A proline sits in a short helix on the surface of UDP-N-acetylmuramate--alanine ligase, with two leucines nearby and polar and acidic side chains around them. This patch was the site for an 82-residue helical minibinder.

The target, which may be one domain of the enzyme: MSDGSGTVEPLFTYGVLQTPDVQLDTFGRLLHGDHDTLPAFRLDDGESGDERGAPAANSHRRRILRHTGDPRDRVFGTVVRLSPDELDAADEYLMTGSRRISVVLASGLSAWVYVGA

The starting binder: SRERRRLRRLLRRLGYLSAEEVIEILIYLLKRYKYYKENGNEEMAQSAKNQFQNYYDKYPLSEKQREKVKKVDKEYYEKLLQ

The predicted pose of the binder on its target:
Amino acid sequence: MSDGSGTVEPLFTYGVLQTPDVQLDTFGRLLHGDHDTLPAFRLDDGESGDERGAPAANSHRRRILRHTGDPRDRVFGTVVRLSPDELDAADEYLMTGSRRISVVLASGLSAWVYVGA
Amino acid sequence: SRERRRLRRLLRRLGYLSAEEVIEILIYLLKRYKYYKENGNEEMAQSAKNQFQNYYDKYPLSEKQREKVKKVDKEYYEKLLQ
């Protein structure tokens, strides 16, 4: 049994977890939070997509978050707060190919973000 | 558990959104569209618009129910339906 009812974790979302029916299916609620930006990263198309083999059915799912180190790069998103159970649900939705790292957002907030393994 | 989350996902995909849930989703997307338009992020604004239109078309609401969404922001509501 999880004991995480009082603990929440900030997560910066920028992709499929922003989709309302994904949120309802995964968490049972819409995720509300503050808009923020992740500096020195860029969303790039396509390393996981085989553009020759099939059209990208979920092209936003195939975008790759890449650390560039260039302060002119940024990714827009939303910071949400999730319980440990909800983080487990997010991990499960994003499958085994994702991991969380800790980043500092433009607001100064530290948050989790999912990246490719 | 993973099995319970997968079952919940399956049941919801069978079309069990209430009218109140659809209204909540449309308001959420209207506010997201407004935010991204006002901050000049056309890509994310267009994504929010596409999602709004998909829910609006898939889950028909009565005129009274649509009014609940429209009154949040009439200008952006009308832009979302263009």

Every structure here was predicted, and every verdict on binding came from computing how good the modelled interface looked, with nothing measured.

The binder's first helix offered arginines to the target's Asp25 and Glu92. Its second lay across the target's Pro20, Leu24 and Leu30, and its third reached Asp21 and Arg63. A script made each new design by changing the best design so far, initially the starting binder.

The first design combined R8Q and E24K. Arg8, in the binder's first helix, had grazed the target's Asp25 and Thr26, while Glu24, in the second, rested against the target's Leu30. The result was a large predicted loss. No reliable binding pose emerged, so there were no new contacts to read. Reversing the charge at position 24 may have mattered, but the two changes could not be separated.

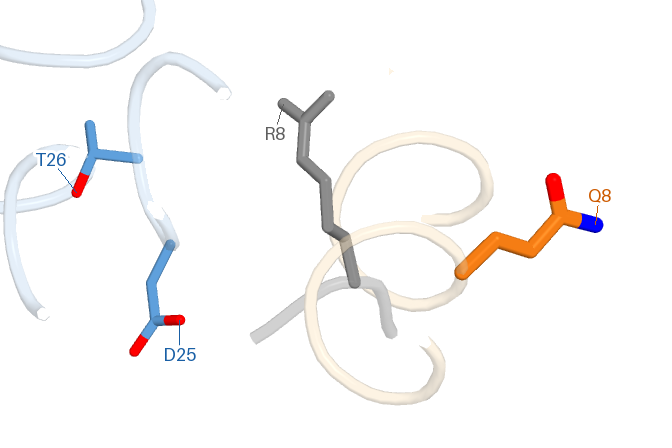
R8Q near the target's Asp25 and Thr26, with the variant laid onto the earlier pose; in close-ups the old side chain is gray, the new one orange and the target's residues blue. In every panel, a dashed line is a polar contact in that particular model; only those that persist from model to model count as bonds in the text.

R9S shortened a first-helix arginine that lay against the target's Asp25 and Tyr93. This design was predicted to bind worse. Serine kept touching Asp25 and formed a hydrogen bond to it, but no longer reached Tyr93. That bond probably could not make up for the reach and positive charge of arginine on an acidic surface.

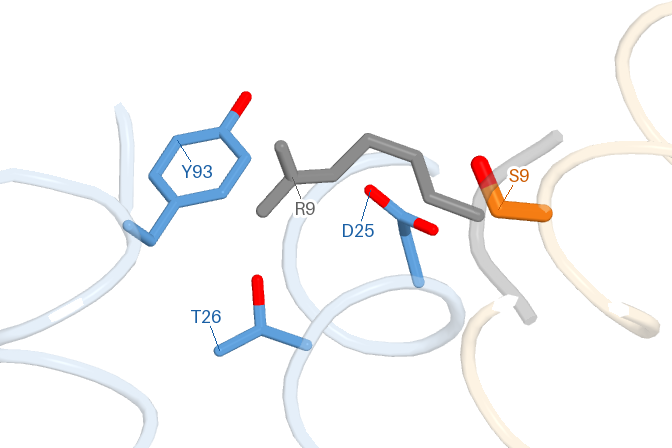
R9S with the target's Asp25, Thr26 and Tyr93.

One turn along, R12I replaced an arginine that leaned on the target's Leu24 and Asp25 and formed a salt bridge with the latter. A predicted loss followed. Isoleucine gave up those contacts and only brushed the target's Gly28. A branched, greasy side chain may have been a poor match for this polar edge of the site.

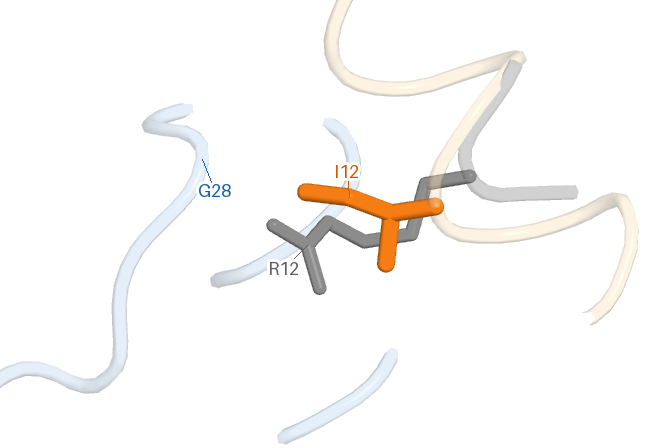
R12I near the target's Gly28, with the old binder laid onto the new pose.

Next came S1K with L29I. Ser1, at the binder's tip, had no lasting contact, whereas Leu29, in the second helix, sat against the target's Pro20. The pair was predicted to bind worse. Lys1 found no partner and Ile29 still met Pro20, while the binder's Arg12 lost its packing against Asp25. These small differences did not clearly explain the result.

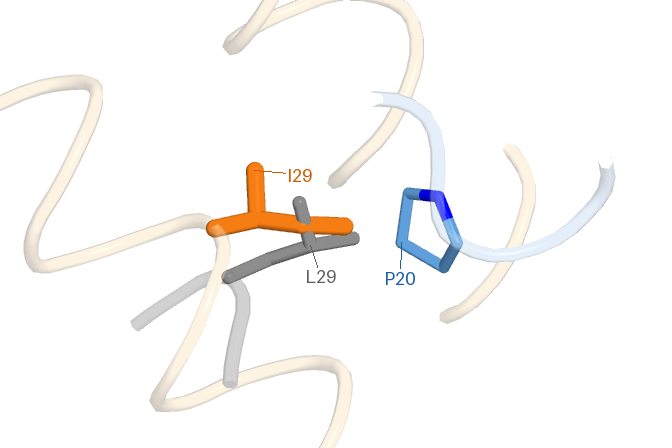
L29I beside the target's Pro20.

R32H and Y35N both altered the second helix. Arg32 had hydrogen-bonded to the backbone of the target's Gln18, and Tyr35 had lain against the target's His35. Together they gave a predicted loss. Asn35 stayed on the target histidine and added a hydrogen bond, but the binder's new His32 let go of Gln18 and only skimmed Thr78. Either the missing backbone bond or the missing tyrosine ring could have been responsible.

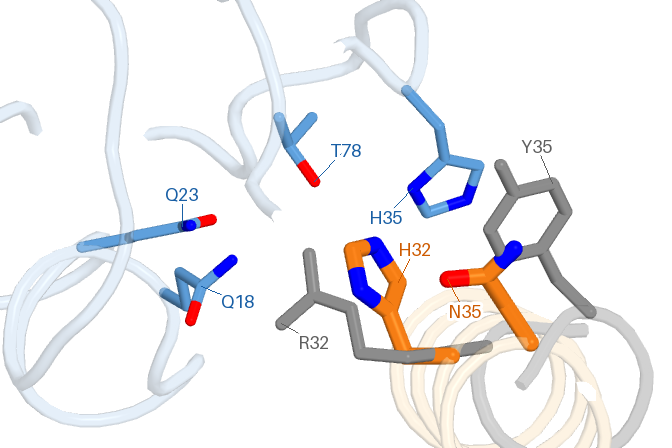
R32H and Y35N with the target's Gln18, Gln23, His35 and Thr78.

Another second-helix design paired E21K with R32Q. The binder's Glu21 had no steady partner, and Arg32 held the backbone of the target's Gln18. This brought a large predicted gain and became the best design so far. Gln32 kept the backbone bond, and Lys21 made no stable contact. The binder's Tyr28 traded its contacts with the target's Leu31 and His32 for a bond to the Gln18 backbone, while Tyr35 gained Phe76 and a bond to the Asp36 backbone. The smaller glutamine may have let the helix settle, and lysine may have suited the target's negative charge, but neither change was tested alone.

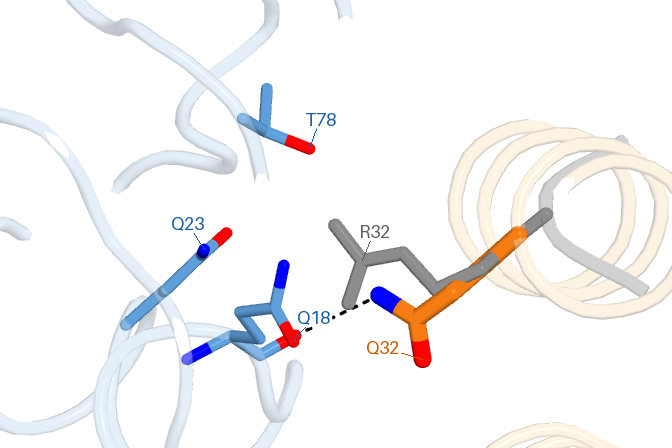
R32Q with the target's Gln18, Gln23 and Thr78.

On that new base came R13K and E24M. Arg13, in the first helix, had no regular contact, while the binder's Glu24 now both touched Leu30 and hydrogen-bonded to the target's His32. The design was predicted to bind far worse. Lys13 stayed unengaged, and Met24 lost the bond and hardly met Leu30. Methionine cannot stand in for a carboxylate's hydrogen bonding, which made position 24 the likelier cause.

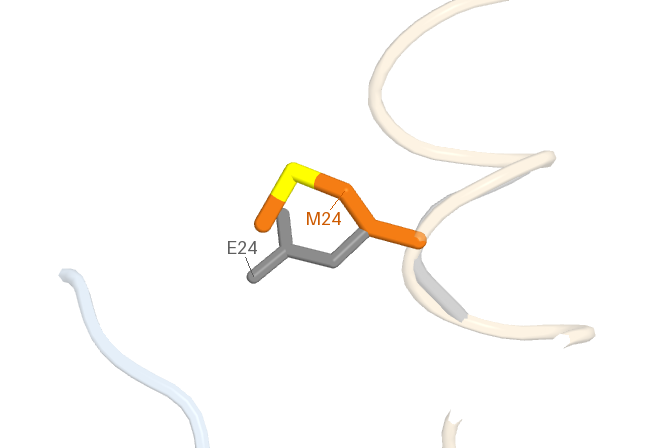
E24M, with the old binder laid onto the new pose and no target residue close enough to draw.

L29R put a charged side chain where the binder's leucine had rested on the target's Pro20. The predicted loss was large, and the complex no longer settled into a trustworthy pose. A proline ring offers a nonpolar surface, so crowding a long, charged arginine against it was probably costly.

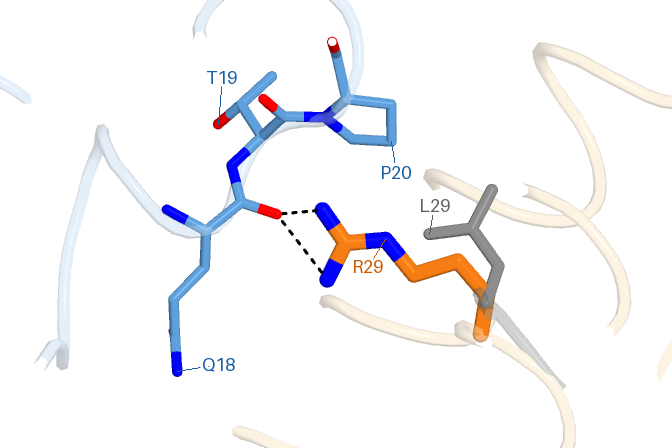
L29R with the target's Gln18, Thr19 and Pro20.

Y28I removed a well-connected ring from the second helix. Tyr28 had covered the target's Pro20 and Leu30 and hydrogen-bonded to Gln23 and the Gln18 backbone. The variant was predicted to bind worse. Isoleucine touched the target's Leu30 and His32, but lost Pro20 and the hydrogen bonds. Tyrosine apparently fitted because it served both the nonpolar patch and its polar border.

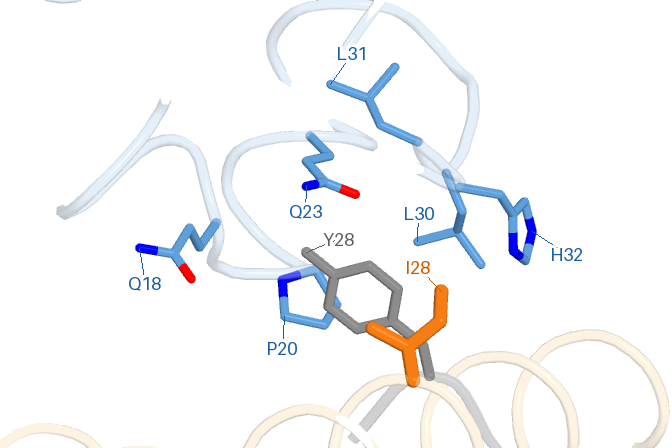
Y28I with the target's Gln18, Pro20, Gln23, Leu30, Leu31 and His32.

E24V and Y28F then changed two residues that shared the target's Leu30. Glu24 also bonded to the target's His32, and Tyr28 lay on Pro20 while bonding to Gln18 and Gln23. A large predicted loss resulted. Phe28 preserved the packing on Pro20 and Leu30, Val24 scarcely reached Leu30, and neither kept any hydrogen bond. Nonpolar contact alone seemed insufficient, though each change's share was unknown.

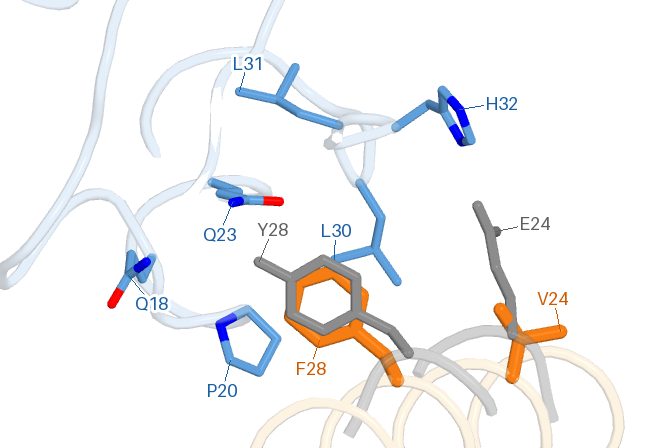
Y28F and E24V with the target's Gln18, Pro20, Gln23, Leu30, Leu31 and His32.

L29I returned, this time with E43L. Leu29 lay on the target's Pro20, and Glu43, in the third helix, formed a salt bridge with the target's Arg63 while sitting near the like-charged Asp45. The combination was predicted to bind worse. Ile29 kept Pro20, Leu43 held nothing steadily, and the binder's Tyr28 shifted its backbone bond from Gln18 to Leu31. The lost salt bridge may have hurt, but so may isoleucine's different shape, since L29I had been part of an earlier predicted loss.

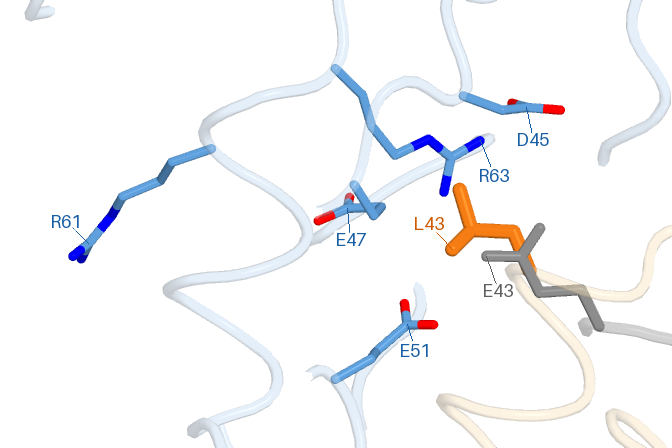
E43L with the target's Asp45, Glu47, Glu51, Arg61 and Arg63.

N41Q lengthened a residue in the loop after the second helix, where Asn41 only grazed the target's Phe76. It produced a predicted gain and was carried forward in the best design so far. Gln41 packed against Phe76. The extra methylene group probably supplied the reach needed to lie on the ring while keeping a polar tip.

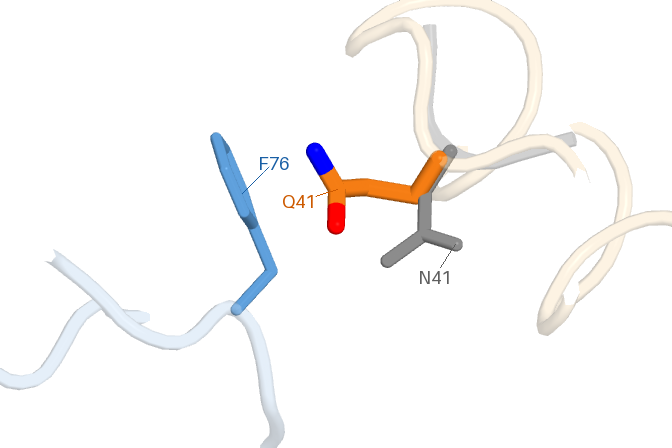
N41Q beside the target's Phe76.

R2Y and Y28W introduced larger rings. Arg2, early in the first helix, had only brushed the target's Glu92, while Tyr28 still linked Gln18, Pro20, Gln23 and Leu30. This design was predicted to bind far worse. Tyr2 remained marginal. Trp28 touched all of the tyrosine's partners but exchanged its hydrogen bonds for one to the Leu31 backbone. The binder's Ile25 also lost Leu24, and its Gln32 and Tyr36 lost contacts with Gln18. Tryptophan's bulk may have displaced its neighbours, although R2Y could have contributed.

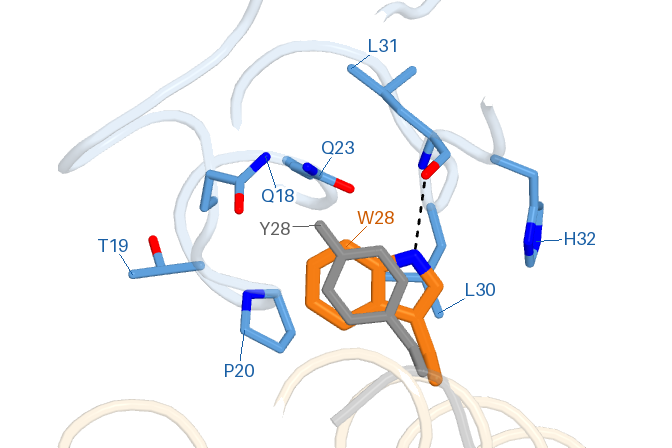
Y28W with the target's Gln18, Thr19, Pro20, Gln23, Leu30, Leu31 and His32.

R12Q revisited the first-helix arginine that touched the target's Leu24 and formed a salt bridge with Asp25. Predicted binding was about unchanged, and the change was not kept. Gln12 had no steady contact, so the salt bridge appeared dispensable here. The earlier predicted loss with isoleucine may therefore have reflected its greasy, branched shape, or the different design it was tried in.

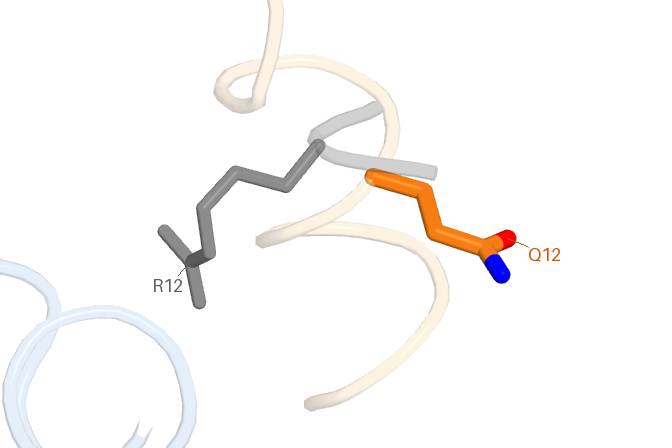
R12Q, with the old binder laid onto the new pose and no target residue close enough to draw.

I25L and K31R were conservative changes in the second helix. Ile25 spanned the target's Pro20, Leu24 and Leu30, and Lys31 lightly touched the target's His35. They led to a predicted loss. Arg31 was just as peripheral, but Leu25 retained only Pro20, and the binder's Tyr28 slipped off Leu30. Isoleucine's branching probably fitted this patch better, though I25L was not tested separately.

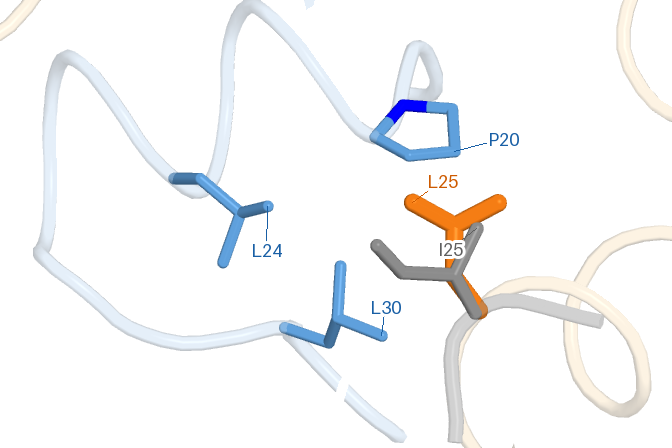
I25L with the target's Pro20, Leu24 and Leu30.

The next design joined R5A to E24M. Arg5, in the first helix, lay against the target's Thr26 and formed a salt bridge with Glu92, while Glu24 held the target's Leu30 and His32. It was predicted to bind far worse. Ala5 lost its contacts, Met24 again barely reached Leu30, and the binder's Ile25 and Tyr28 lost Leu24 and Leu30, respectively. Every replacement of Glu24 had come with a large predicted loss, suggesting that it mattered, but always alongside another change.

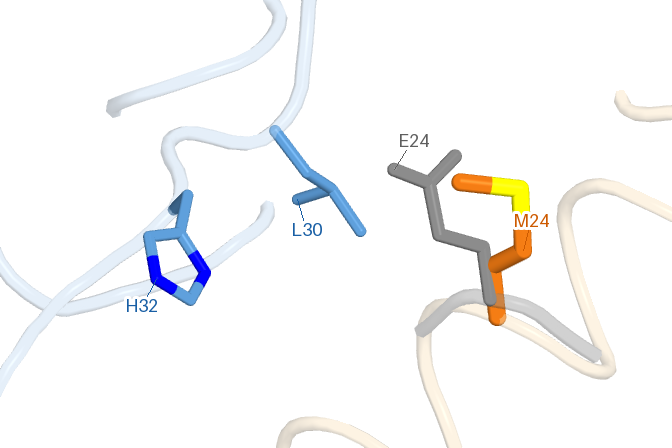
E24M with the target's Leu30 and His32.

R8Y was paired with I25G. The binder's Arg8 now rested on the target's Gly28, and Ile25 covered Pro20, Leu24 and Leu30. The outcome was a large predicted loss. Tyr8 stayed on Gly28, but Gly25 kept only a faint touch on Leu30. The binder's Glu24 lost its bond to the target's His32, and Tyr28 left Leu30. Glycine likely left a gap over the nonpolar patch, and it also tends to destabilize helices.

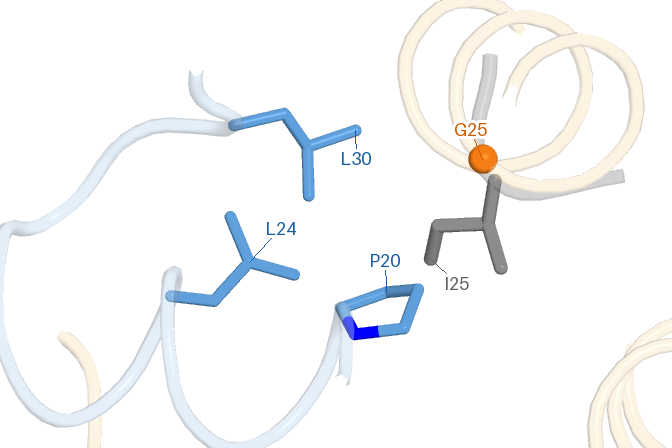
I25G with the target's Pro20, Leu24 and Leu30.

R8Y was also tried alone, again replacing the arginine on the target's Gly28. There was no clear predicted gain or loss, and it was not adopted. Tyr8 kept that contact, while the binder's Arg5 picked up Phe27 and a bond to the Thr26 backbone. Position 8 evidently tolerated a ring, which pointed to I25G as the cause of the previous predicted loss.

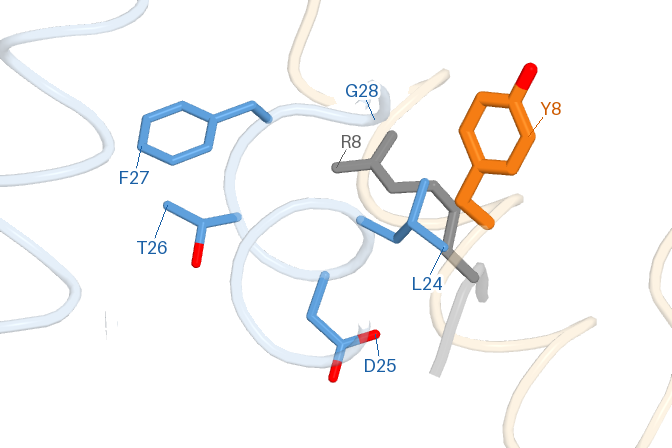
R8Y with the target's Leu24, Asp25, Thr26, Phe27 and Gly28.

The best design overall carried E21K, R32Q and N41Q. It had a confidently modelled interface and was predicted to bind far better than the starting binder.

Its sequence: SRERRRLRRLLRRLGYLSAEKVIEILIYLLKQYKYYKENGQEEMAQSAKNQFQNYYDKYPLSEKQREKVKKVDKEYYEKLLQ

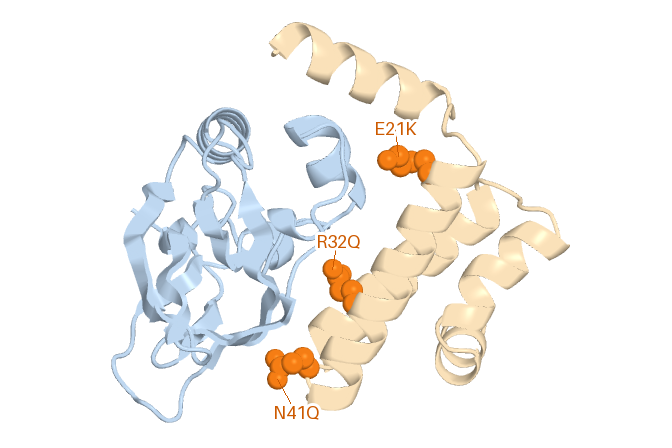
The whole final complex, with the target pale blue, the binder pale orange and side chains that differ from the start as orange spheres.

For this target, the predictions favor a helix that fits closely over Pro20, Leu24 and Leu30, with isoleucine at binder position 25 and leucine at 29. Beside them they favor tyrosine at 28, which both packs and hydrogen-bonds, and probably glutamate at 24, facing the target's His32. Farther along, the favored binder has glutamine at 32 on the Gln18 backbone, a change that arrived together with lysine at 21. Its Tyr35, Tyr36 and Gln41 gather around the target's Phe76.

At the edges, the predictions favor arginine at binder position 9 near the target's Asp25. They also lean toward keeping the salt bridges from the binder's Arg5 to Glu92 and Glu43 to Arg63, though neither was tested alone. Position 8 accepted tyrosine, and position 12 accepted glutamine. What the predictions advise against is arginine pressed onto the target's Pro20, glycine over the nonpolar patch, and swapping the polar groups around that patch for greasy or bulkier side chains.